Scientist: A tryptophan near the target's N-terminus stands out at this site. The target is a Mor transcription activator domain-containing protein from Desulfovibrionaceae, and the binder is a 67-residue minibinder.

Target: MSVWVSYPALRDLLGETAATALCTHHGGVPLYVPRTAQADSKLARIIGVACLELLCAAYAGEWITVPNARKTAPRKGDVMRLLDDGISPAQIALQLGLTERYVRQVASVYKPAPKQLSLPLL

Starting binder: SSEEAFEDFMEQLEILMGDMRNYFMRLVREYVLEGISDEKFRRSMRRMMEAVREELESIIEDYEAQQ

The two are predicted to dock like this:
Amino acid sequence: MSVWVSYPALRDLLGETAATALCTHHGGVPLYVPRTAQADSKLARIIGVACLELLCAAYAGEWITVPNARKTAPRKGDVMRLLDDGISPAQIALQLGLTERYVRQVASVYKPAPKQLSLPLL
Amino acid sequence: SSEEAFEDFMEQLEILMGDMRNYFMRLVREYVLEGISDEKFRRSMRRMMEAVREELESIIEDYEAQQ
Repeated sequence: MSVWVSYPALRDLLGETAATALCTHHGGVPLYVPRTAQADSKLARIIGVACLELLCAAYAGEWITVPNARKTAPRKGDVMRLLDDGISPAQIALQLGLTERYVRQVASVYKPAPKQLSLPLL
Repeated sequence: SSEEAFEDFMEQLEILMGDMRNYFMRLVREYVLEGISDEKFRRSMRRMMEAVREELESIIEDYEAQQ
């Protein structure tokens, strides 16, 4: 029996590139995480040995299921790092391909109720 | 475009629903056919629901970032 690991959890553990690669190659099926990272393994060829070490540290000896690969956008964390660097919301939006409204929303929020989703009319 | 962003959002939801369906059906087969315990089944269901919530929040955030 496998444990489903969310894409956000994989991204936080492995970084965007390795998480996407893992989900592209193994999405939707159970994957065994070896107890030790082997540089010449199939998993090391997919995500690199450094990321495999991180995966093993978190899930050694477990069966996991990862999601199928998804299209993703730059994250709140990317925005927050650039804000910490003193980059303006307008420049962050341009650099990351986000709306300035979203970036200002991230910048303004330390204690917020989650914003309710508004679906567009078709 | 705004229309393209909505279609991408719907596509990501469809992928998530497919992933959830496939995982759930596998878990039900394990419960019914292979006899995993009631407690293991319930724990796996709770973990599945937590993972789905995290995925959905991520998909919604991606969509909102383009509005």

Colleague: That is the target's Trp4, which both binder helices contact. Nearby lie its Met1 and a loop bearing Asn68, Arg70 and Lys71. Every structure and binding effect here comes from computation, not experiment.

Scientist: What happens with the binder swaps D19I, M20F, R26Y and E55Q?

Colleague: Asp19 and Glu55 form salt bridges with target Arg70, Met20 touches Trp4, and Arg26 hydrogen-bonds to the Gly28 backbone. Predicted binding is far weaker, with no reliable pose. Removing both acids beside the arginine may contribute.

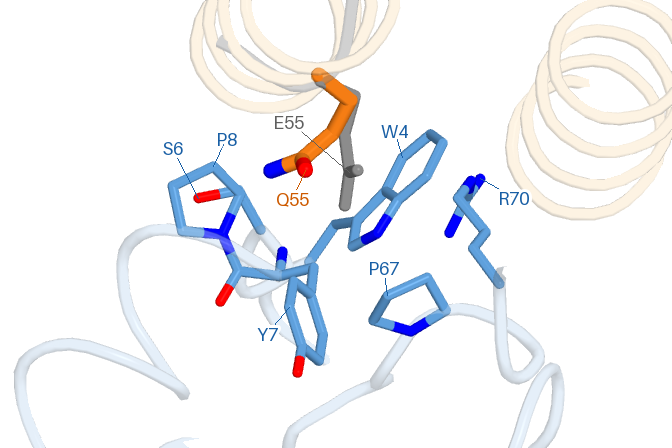
E55Q overlaid on the earlier pose near target Trp4, Tyr7 and Arg70, with the old side chain gray, the new orange and target residues blue. In every panel, a dashed line is a polar contact in that particular model; the discussion ignores those that don't recur across predictions.

Scientist: And A5D with E55D?

Colleague: Ala5 has no steady contact, while Glu55, in the second helix, meets target Ser6, the Tyr7 backbone and Arg70. This mutant outperforms the start in silico and becomes the current lead. Asp55 keeps those partners and adds a hydrogen bond to Trp4, though binder Asp19 loses its salt bridge. Asp5 stays off the interface, so the shorter acid's fit is the likelier explanation.

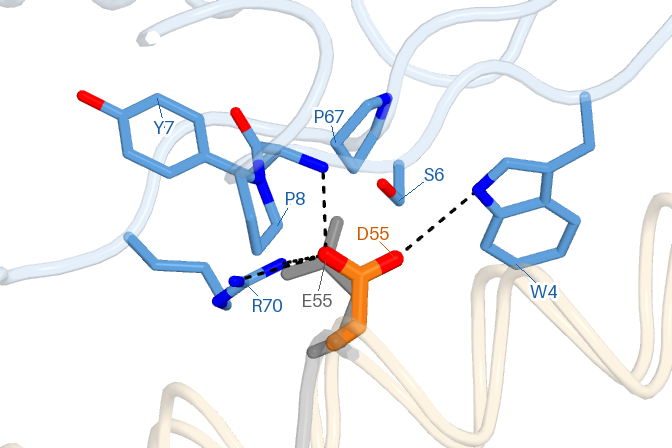
E55D beside target Trp4, Ser6, Tyr7 and Arg70.

Scientist: What about E30N, E54Y, D55E and Q67Y?

Colleague: Glu30 grazes target Met1, Glu54 hydrogen-bonds to Ser6, Asp55 links Trp4 and Arg70, and Gln67's backbone bonds to Arg101. The mutant is expected to be a much weaker binder. Its placement is uncertain, so contacts cannot identify the cause.

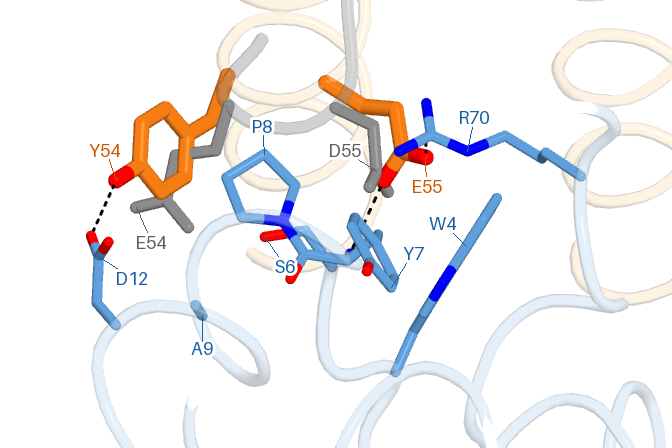
D55E and E54Y near target Trp4, Ser6, Tyr7 and Arg70.

Scientist: How does Q12N fare alone?

Colleague: Gln12, in the first helix, lies against target Arg70 and Lys71, hydrogen-bonding to the lysine's backbone. The swap is predicted to be beneficial and joins the current lead. Asn12 keeps these contacts, while binder Glu11 gains a salt bridge to Lys71 and Asp55 a backbone hydrogen bond to Arg70. The shorter amide may let that target loop settle more favorably.

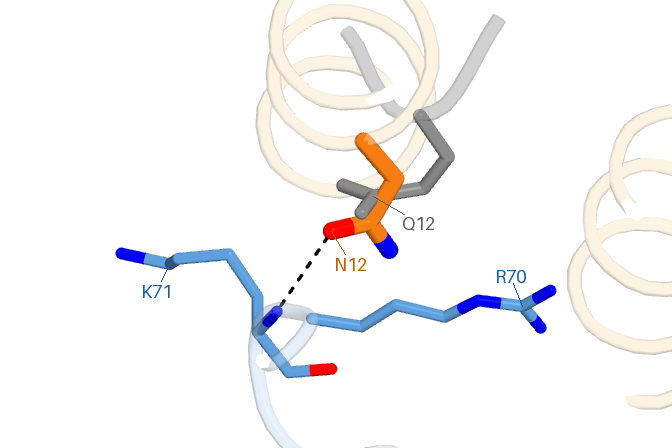
Q12N beside target Arg70 and Lys71.

Scientist: Suppose we combine D8E, M20K, Y23F and Q67N?

Colleague: Asp8 pairs with target Lys71, Met20 touches Trp4, and Gln67 now has no steady partner. Tyr23 packs against Trp4 and Thr65 and hydrogen-bonds to the Ser2 backbone. In silico, the mutant underperforms badly, and no dependable pose emerges. Losing the tyrosine hydroxyl or placing a charge beside Trp4 could be responsible.

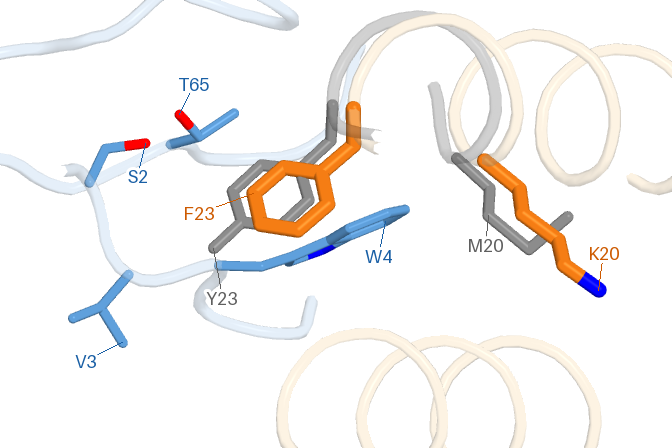
Y23F and M20K overlaid on the earlier pose near target Ser2, Trp4 and Thr65.

Scientist: What does I36F do?

Colleague: Ile36, in the loop between the binder's helices, touches target Met1. The change is predicted to be neutral, so Ile36 stays. Phenylalanine touches the same methionine, suggesting that either hydrophobic shape serves.

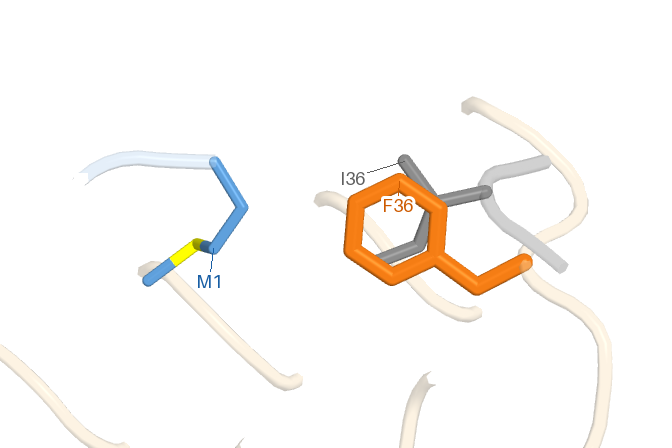
I36F beside target Met1.

Scientist: And D8V with D38E?

Colleague: Asp8 has its salt bridge to target Lys71, and Asp38 has no steady contact. Predicted binding is essentially unchanged, and neither swap is kept. Val8 packs against Lys71 and Ala73, perhaps offsetting the lost charge pair, while Glu38 remains off the interface.

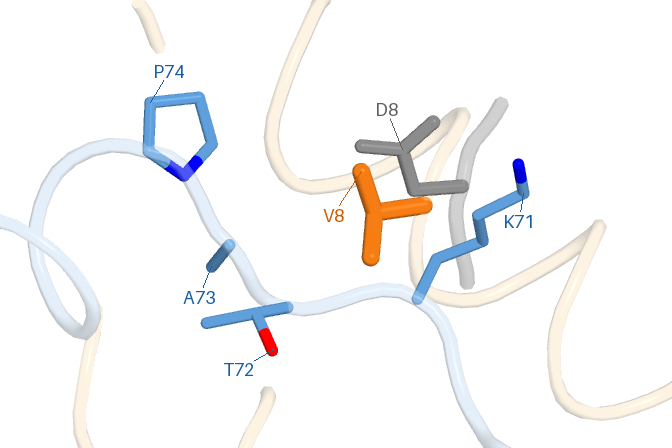
D8V near target Lys71, Thr72 and Ala73.

Scientist: How about D8Q, M20I, R47L and S58L?

Colleague: Asp8 pairs with target Lys71, Met20 touches Trp4, Arg47 skims Val3 through Ser6, and Ser58 contacts Pro8 and hydrogen-bonds to Arg70. This mutant is expected to be a weaker binder. Leu58 packs against Tyr7 and Pro8 but cannot make that hydrogen bond, Gln8 forms no salt bridge, and binder Met48 leaves Trp4. The added packing may not repay those losses.

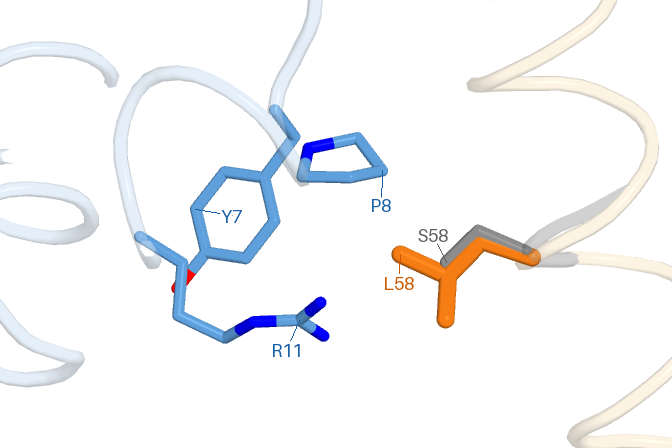
S58L near target Tyr7 and Pro8, with the old binder overlaid on the new pose.

Scientist: Take D8G, E11A, I15L and E64D.

Colleague: Asp8 and Glu11 both form salt bridges with target Lys71, Ile15 brushes Asn68 and Ala69, and Glu64 has no steady partner. Predicted binding is much weaker. Ala11 and Leu15 touch Lys71, but both salt bridges vanish and Gly8 loses contact. Glycine may also loosen the helix.

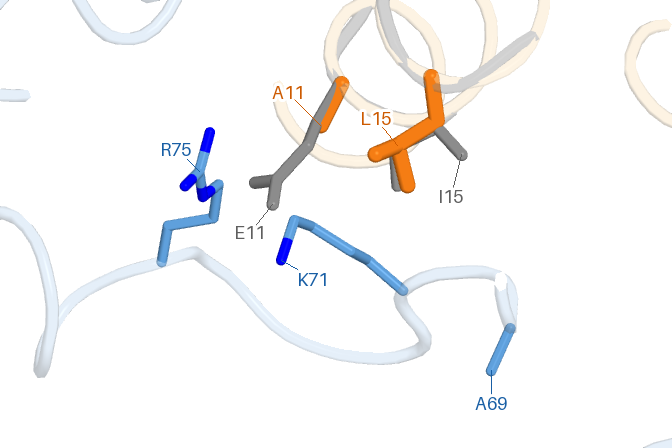
I15L and E11A near target Ala69 and Lys71, with the old binder overlaid on the new pose.

Scientist: What about D55N by itself?

Colleague: Asp55 hydrogen-bonds to target Trp4 and the Tyr7 backbone and forms a salt bridge with Arg70. The swap is predicted to be strongly deleterious. Asn55 retains the Tyr7 bond but loses the Trp4 bond and the salt bridge, and the pose shifts. Since the two side chains are similar in size, the carboxylate itself appears important.

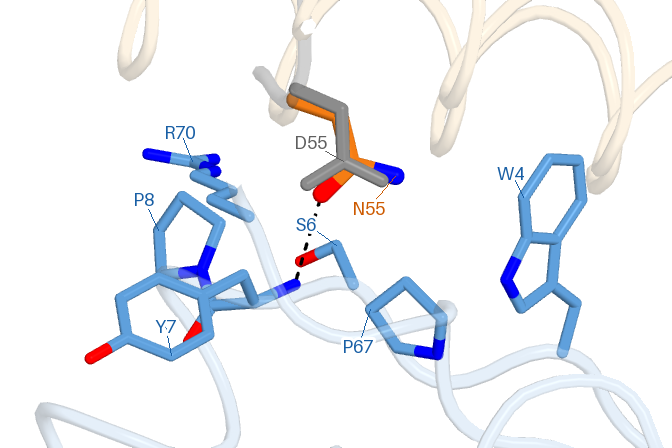
D55N among target Trp4, Tyr7 and Arg70.

Scientist: And D19N, M20L, Y23K and R26K?

Colleague: All sit along the first helix. Asp19 hydrogen-bonds to target Asn68, Met20 and Tyr23 touch Trp4, and Arg26 touches Pro30. The mutant falls far short in silico, without a trustworthy pose. Losing both an acid and an aromatic ring beside Trp4 is a plausible cause.

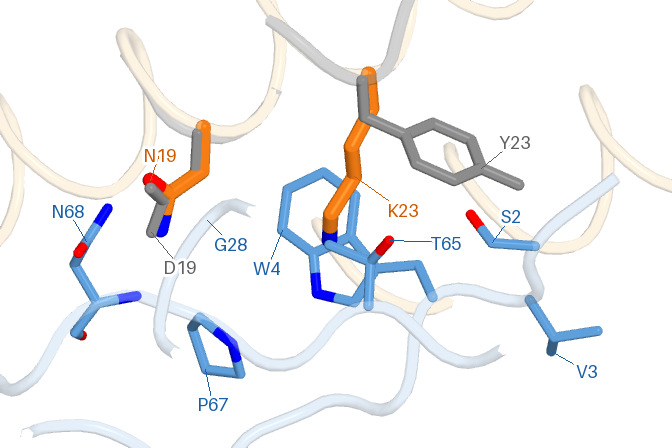
D19N and Y23K overlaid on the earlier pose near target Ser2, Trp4 and Asn68.

Scientist: What if D19N comes with E11L, R47W and V52P?

Colleague: Asp19 bonds to target Asn68, Glu11 pairs with Lys71, Arg47 skims Val3 through Ser6, and Val52 packs against Trp4. A far weaker binder is expected, and the pose is unresolved. Proline probably disrupts the second helix, so D19N cannot be judged separately.

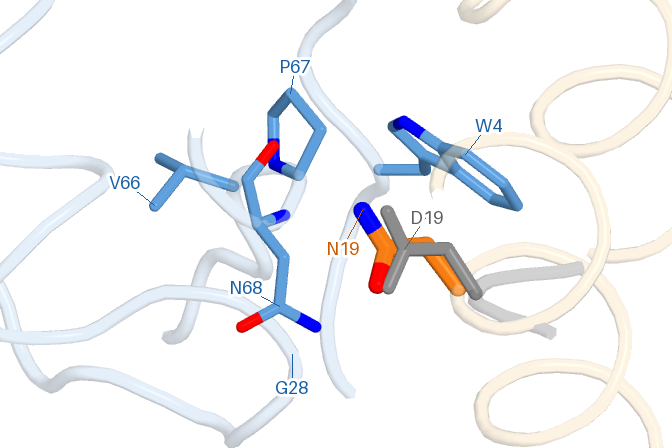
D19N overlaid on the earlier pose near target Trp4, Pro67 and Asn68.

Scientist: How do D8V, L27D, E34G and M48F fare?

Colleague: Asp8 pairs with target Lys71, Leu27 touches Met1, Met48 touches Trp4, and Glu34, in the binder's loop, has no steady contact. Predicted binding is stronger, and all four enter the current lead. Val8 packs along Lys71, Thr72 and Ala73, Asp27 still meets Met1, and Gly34 makes no lasting contact. Phe48 lies against Trp4, which binder Leu16 and Met20 no longer touch. Aromatic packing may help, as may glycine's flexibility in a turn, but no swap is isolated.

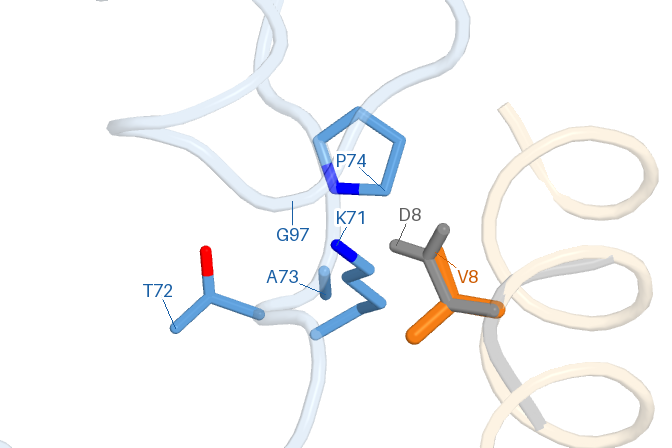
D8V along target Lys71, Thr72 and Ala73, with the old binder overlaid on the new pose.

Scientist: What about I15Q with D55E?

Colleague: Ile15 rests against target Asn68, and Asp55 links Trp4, Ser6, Tyr7 and Arg70. The pair is predicted to be highly deleterious. Gln15 gains hydrogen bonds to the Asn68 and Ala69 backbones. Glu55 keeps the salt bridge but loses the Trp4 and Ser6 contacts and its backbone bond to Arg70, suggesting that charge alone is insufficient.

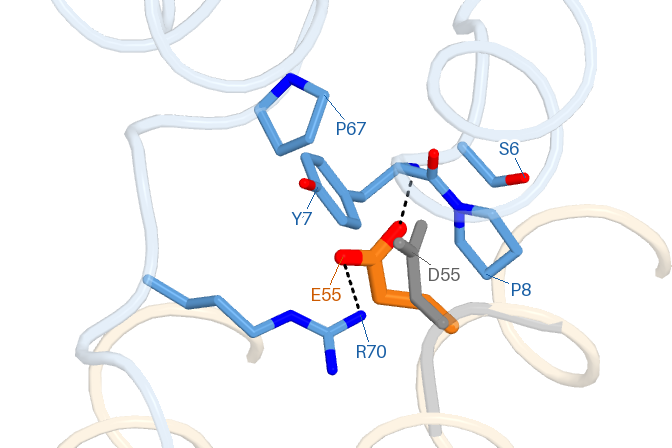
D55E near target Ser6, Tyr7 and Arg70, with the old binder overlaid on the new pose.

Scientist: And D19E with D62A?

Colleague: Asp19 packs against target Trp4 and Pro67 and hydrogen-bonds to Asn68's side chain and backbone, while Asp62 grazes Arg70. This mutant underperforms by a wide margin in silico. Glu19 keeps the same interactions and Ala62 gives up only a marginal one, so the contacts leave the drop unexplained.

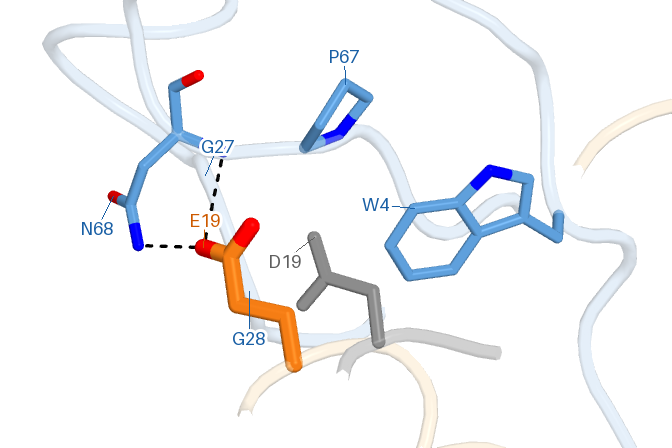
D19E beside target Trp4, Pro67 and Asn68.

Scientist: Suppose D55E comes with E7A?

Colleague: Binder Glu7 has no steady contact, and Asp55 ties target Trp4 to Arg70. Predicted binding is weaker. Glu55 again keeps the salt bridge while losing the Trp4 hydrogen bond. With Ala7 off the interface, glutamate's extra length is the likely problem.

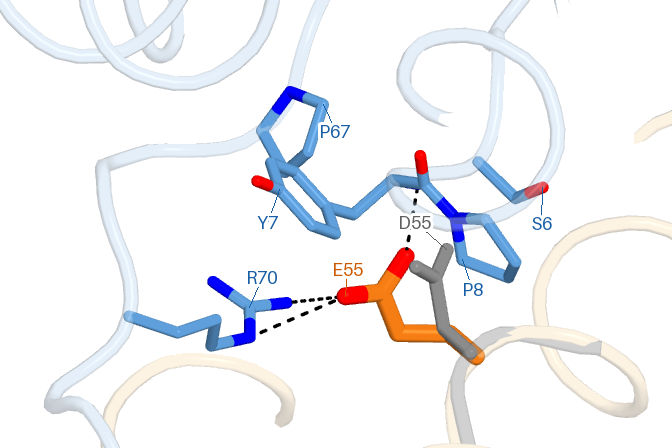
D55E beside target Ser6, Tyr7 and Arg70, with the old binder overlaid on the new pose.

Scientist: What happens with E4Y, E11D, D19L and Q66L?

Colleague: Glu4 touches target Pro74, Glu11 touches Lys71, Asp19 bonds to Asn68, and Gln66 brushes Ala73. The mutant is expected to bind much more weakly. Tyr4 keeps Pro74, Asp11 gains a salt bridge to Lys71, and Leu66 reaches Tyr102. Leu19 still packs against Trp4 and Pro67 but cannot hydrogen-bond to Asn68, probably a costly loss.

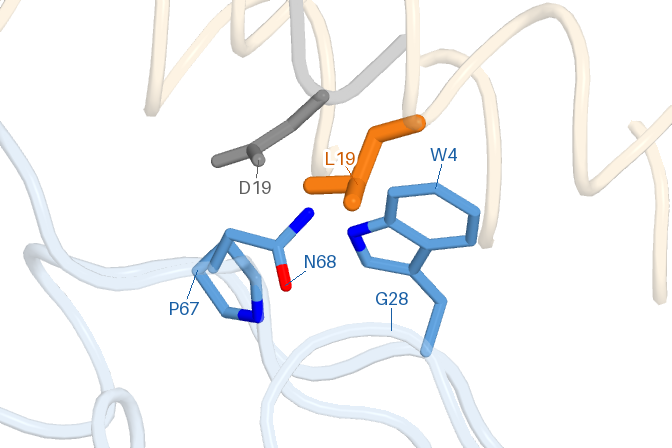
D19L near target Trp4, Gly28, Pro67 and Asn68.

Scientist: Which design comes out best overall?

Colleague: The one carrying A5D, D8V, Q12N, L27D, E34G, M48F and E55D. Its predicted binding is far stronger than the start's, with a confidently modelled interface.

Final binder: SSEEDFEVFMENLEILMGDMRNYFMRDVREYVLGGISDEKFRRSMRRFMEAVREDLESIIEDYEAQQ

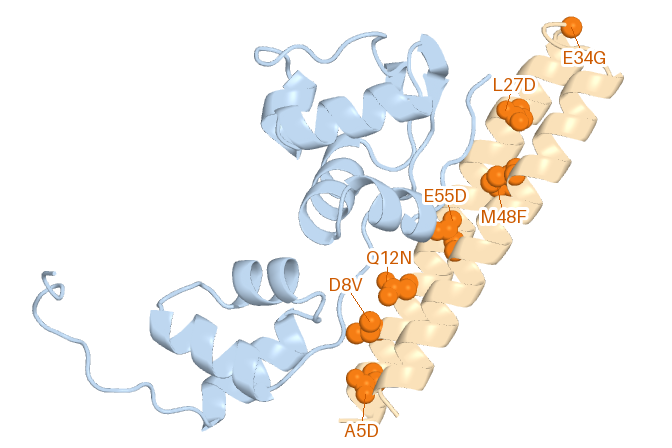
The final complex, with the target pale blue, the binder pale orange and side chains that differ from the start as orange spheres.

Scientist: So what does this target want from a binder?

Colleague: The predictions favor surrounding target Trp4 with aromatic and hydrophobic side chains, here binder Tyr23, Phe48, Ala51 and Val52, flanked by short acids. Asp55 has the clearest support, with the charge to pair with target Arg70 and the length to bond to Trp4. Asp19 holds target Asn68, and every mutant replacing it fares much worse, though always alongside other swaps. At binder position 12, asparagine is favored over glutamine against the Lys71 backbone. Position 8 accommodates aspartate or valine, and position 36 isoleucine or phenylalanine.

The predictions argue against lengthening or neutralizing Asp55. More tentatively, they disfavor replacing Asp19 or Tyr23, trading Ser58's hydrogen bond for bulk, and putting glycine or proline into the contacting helices.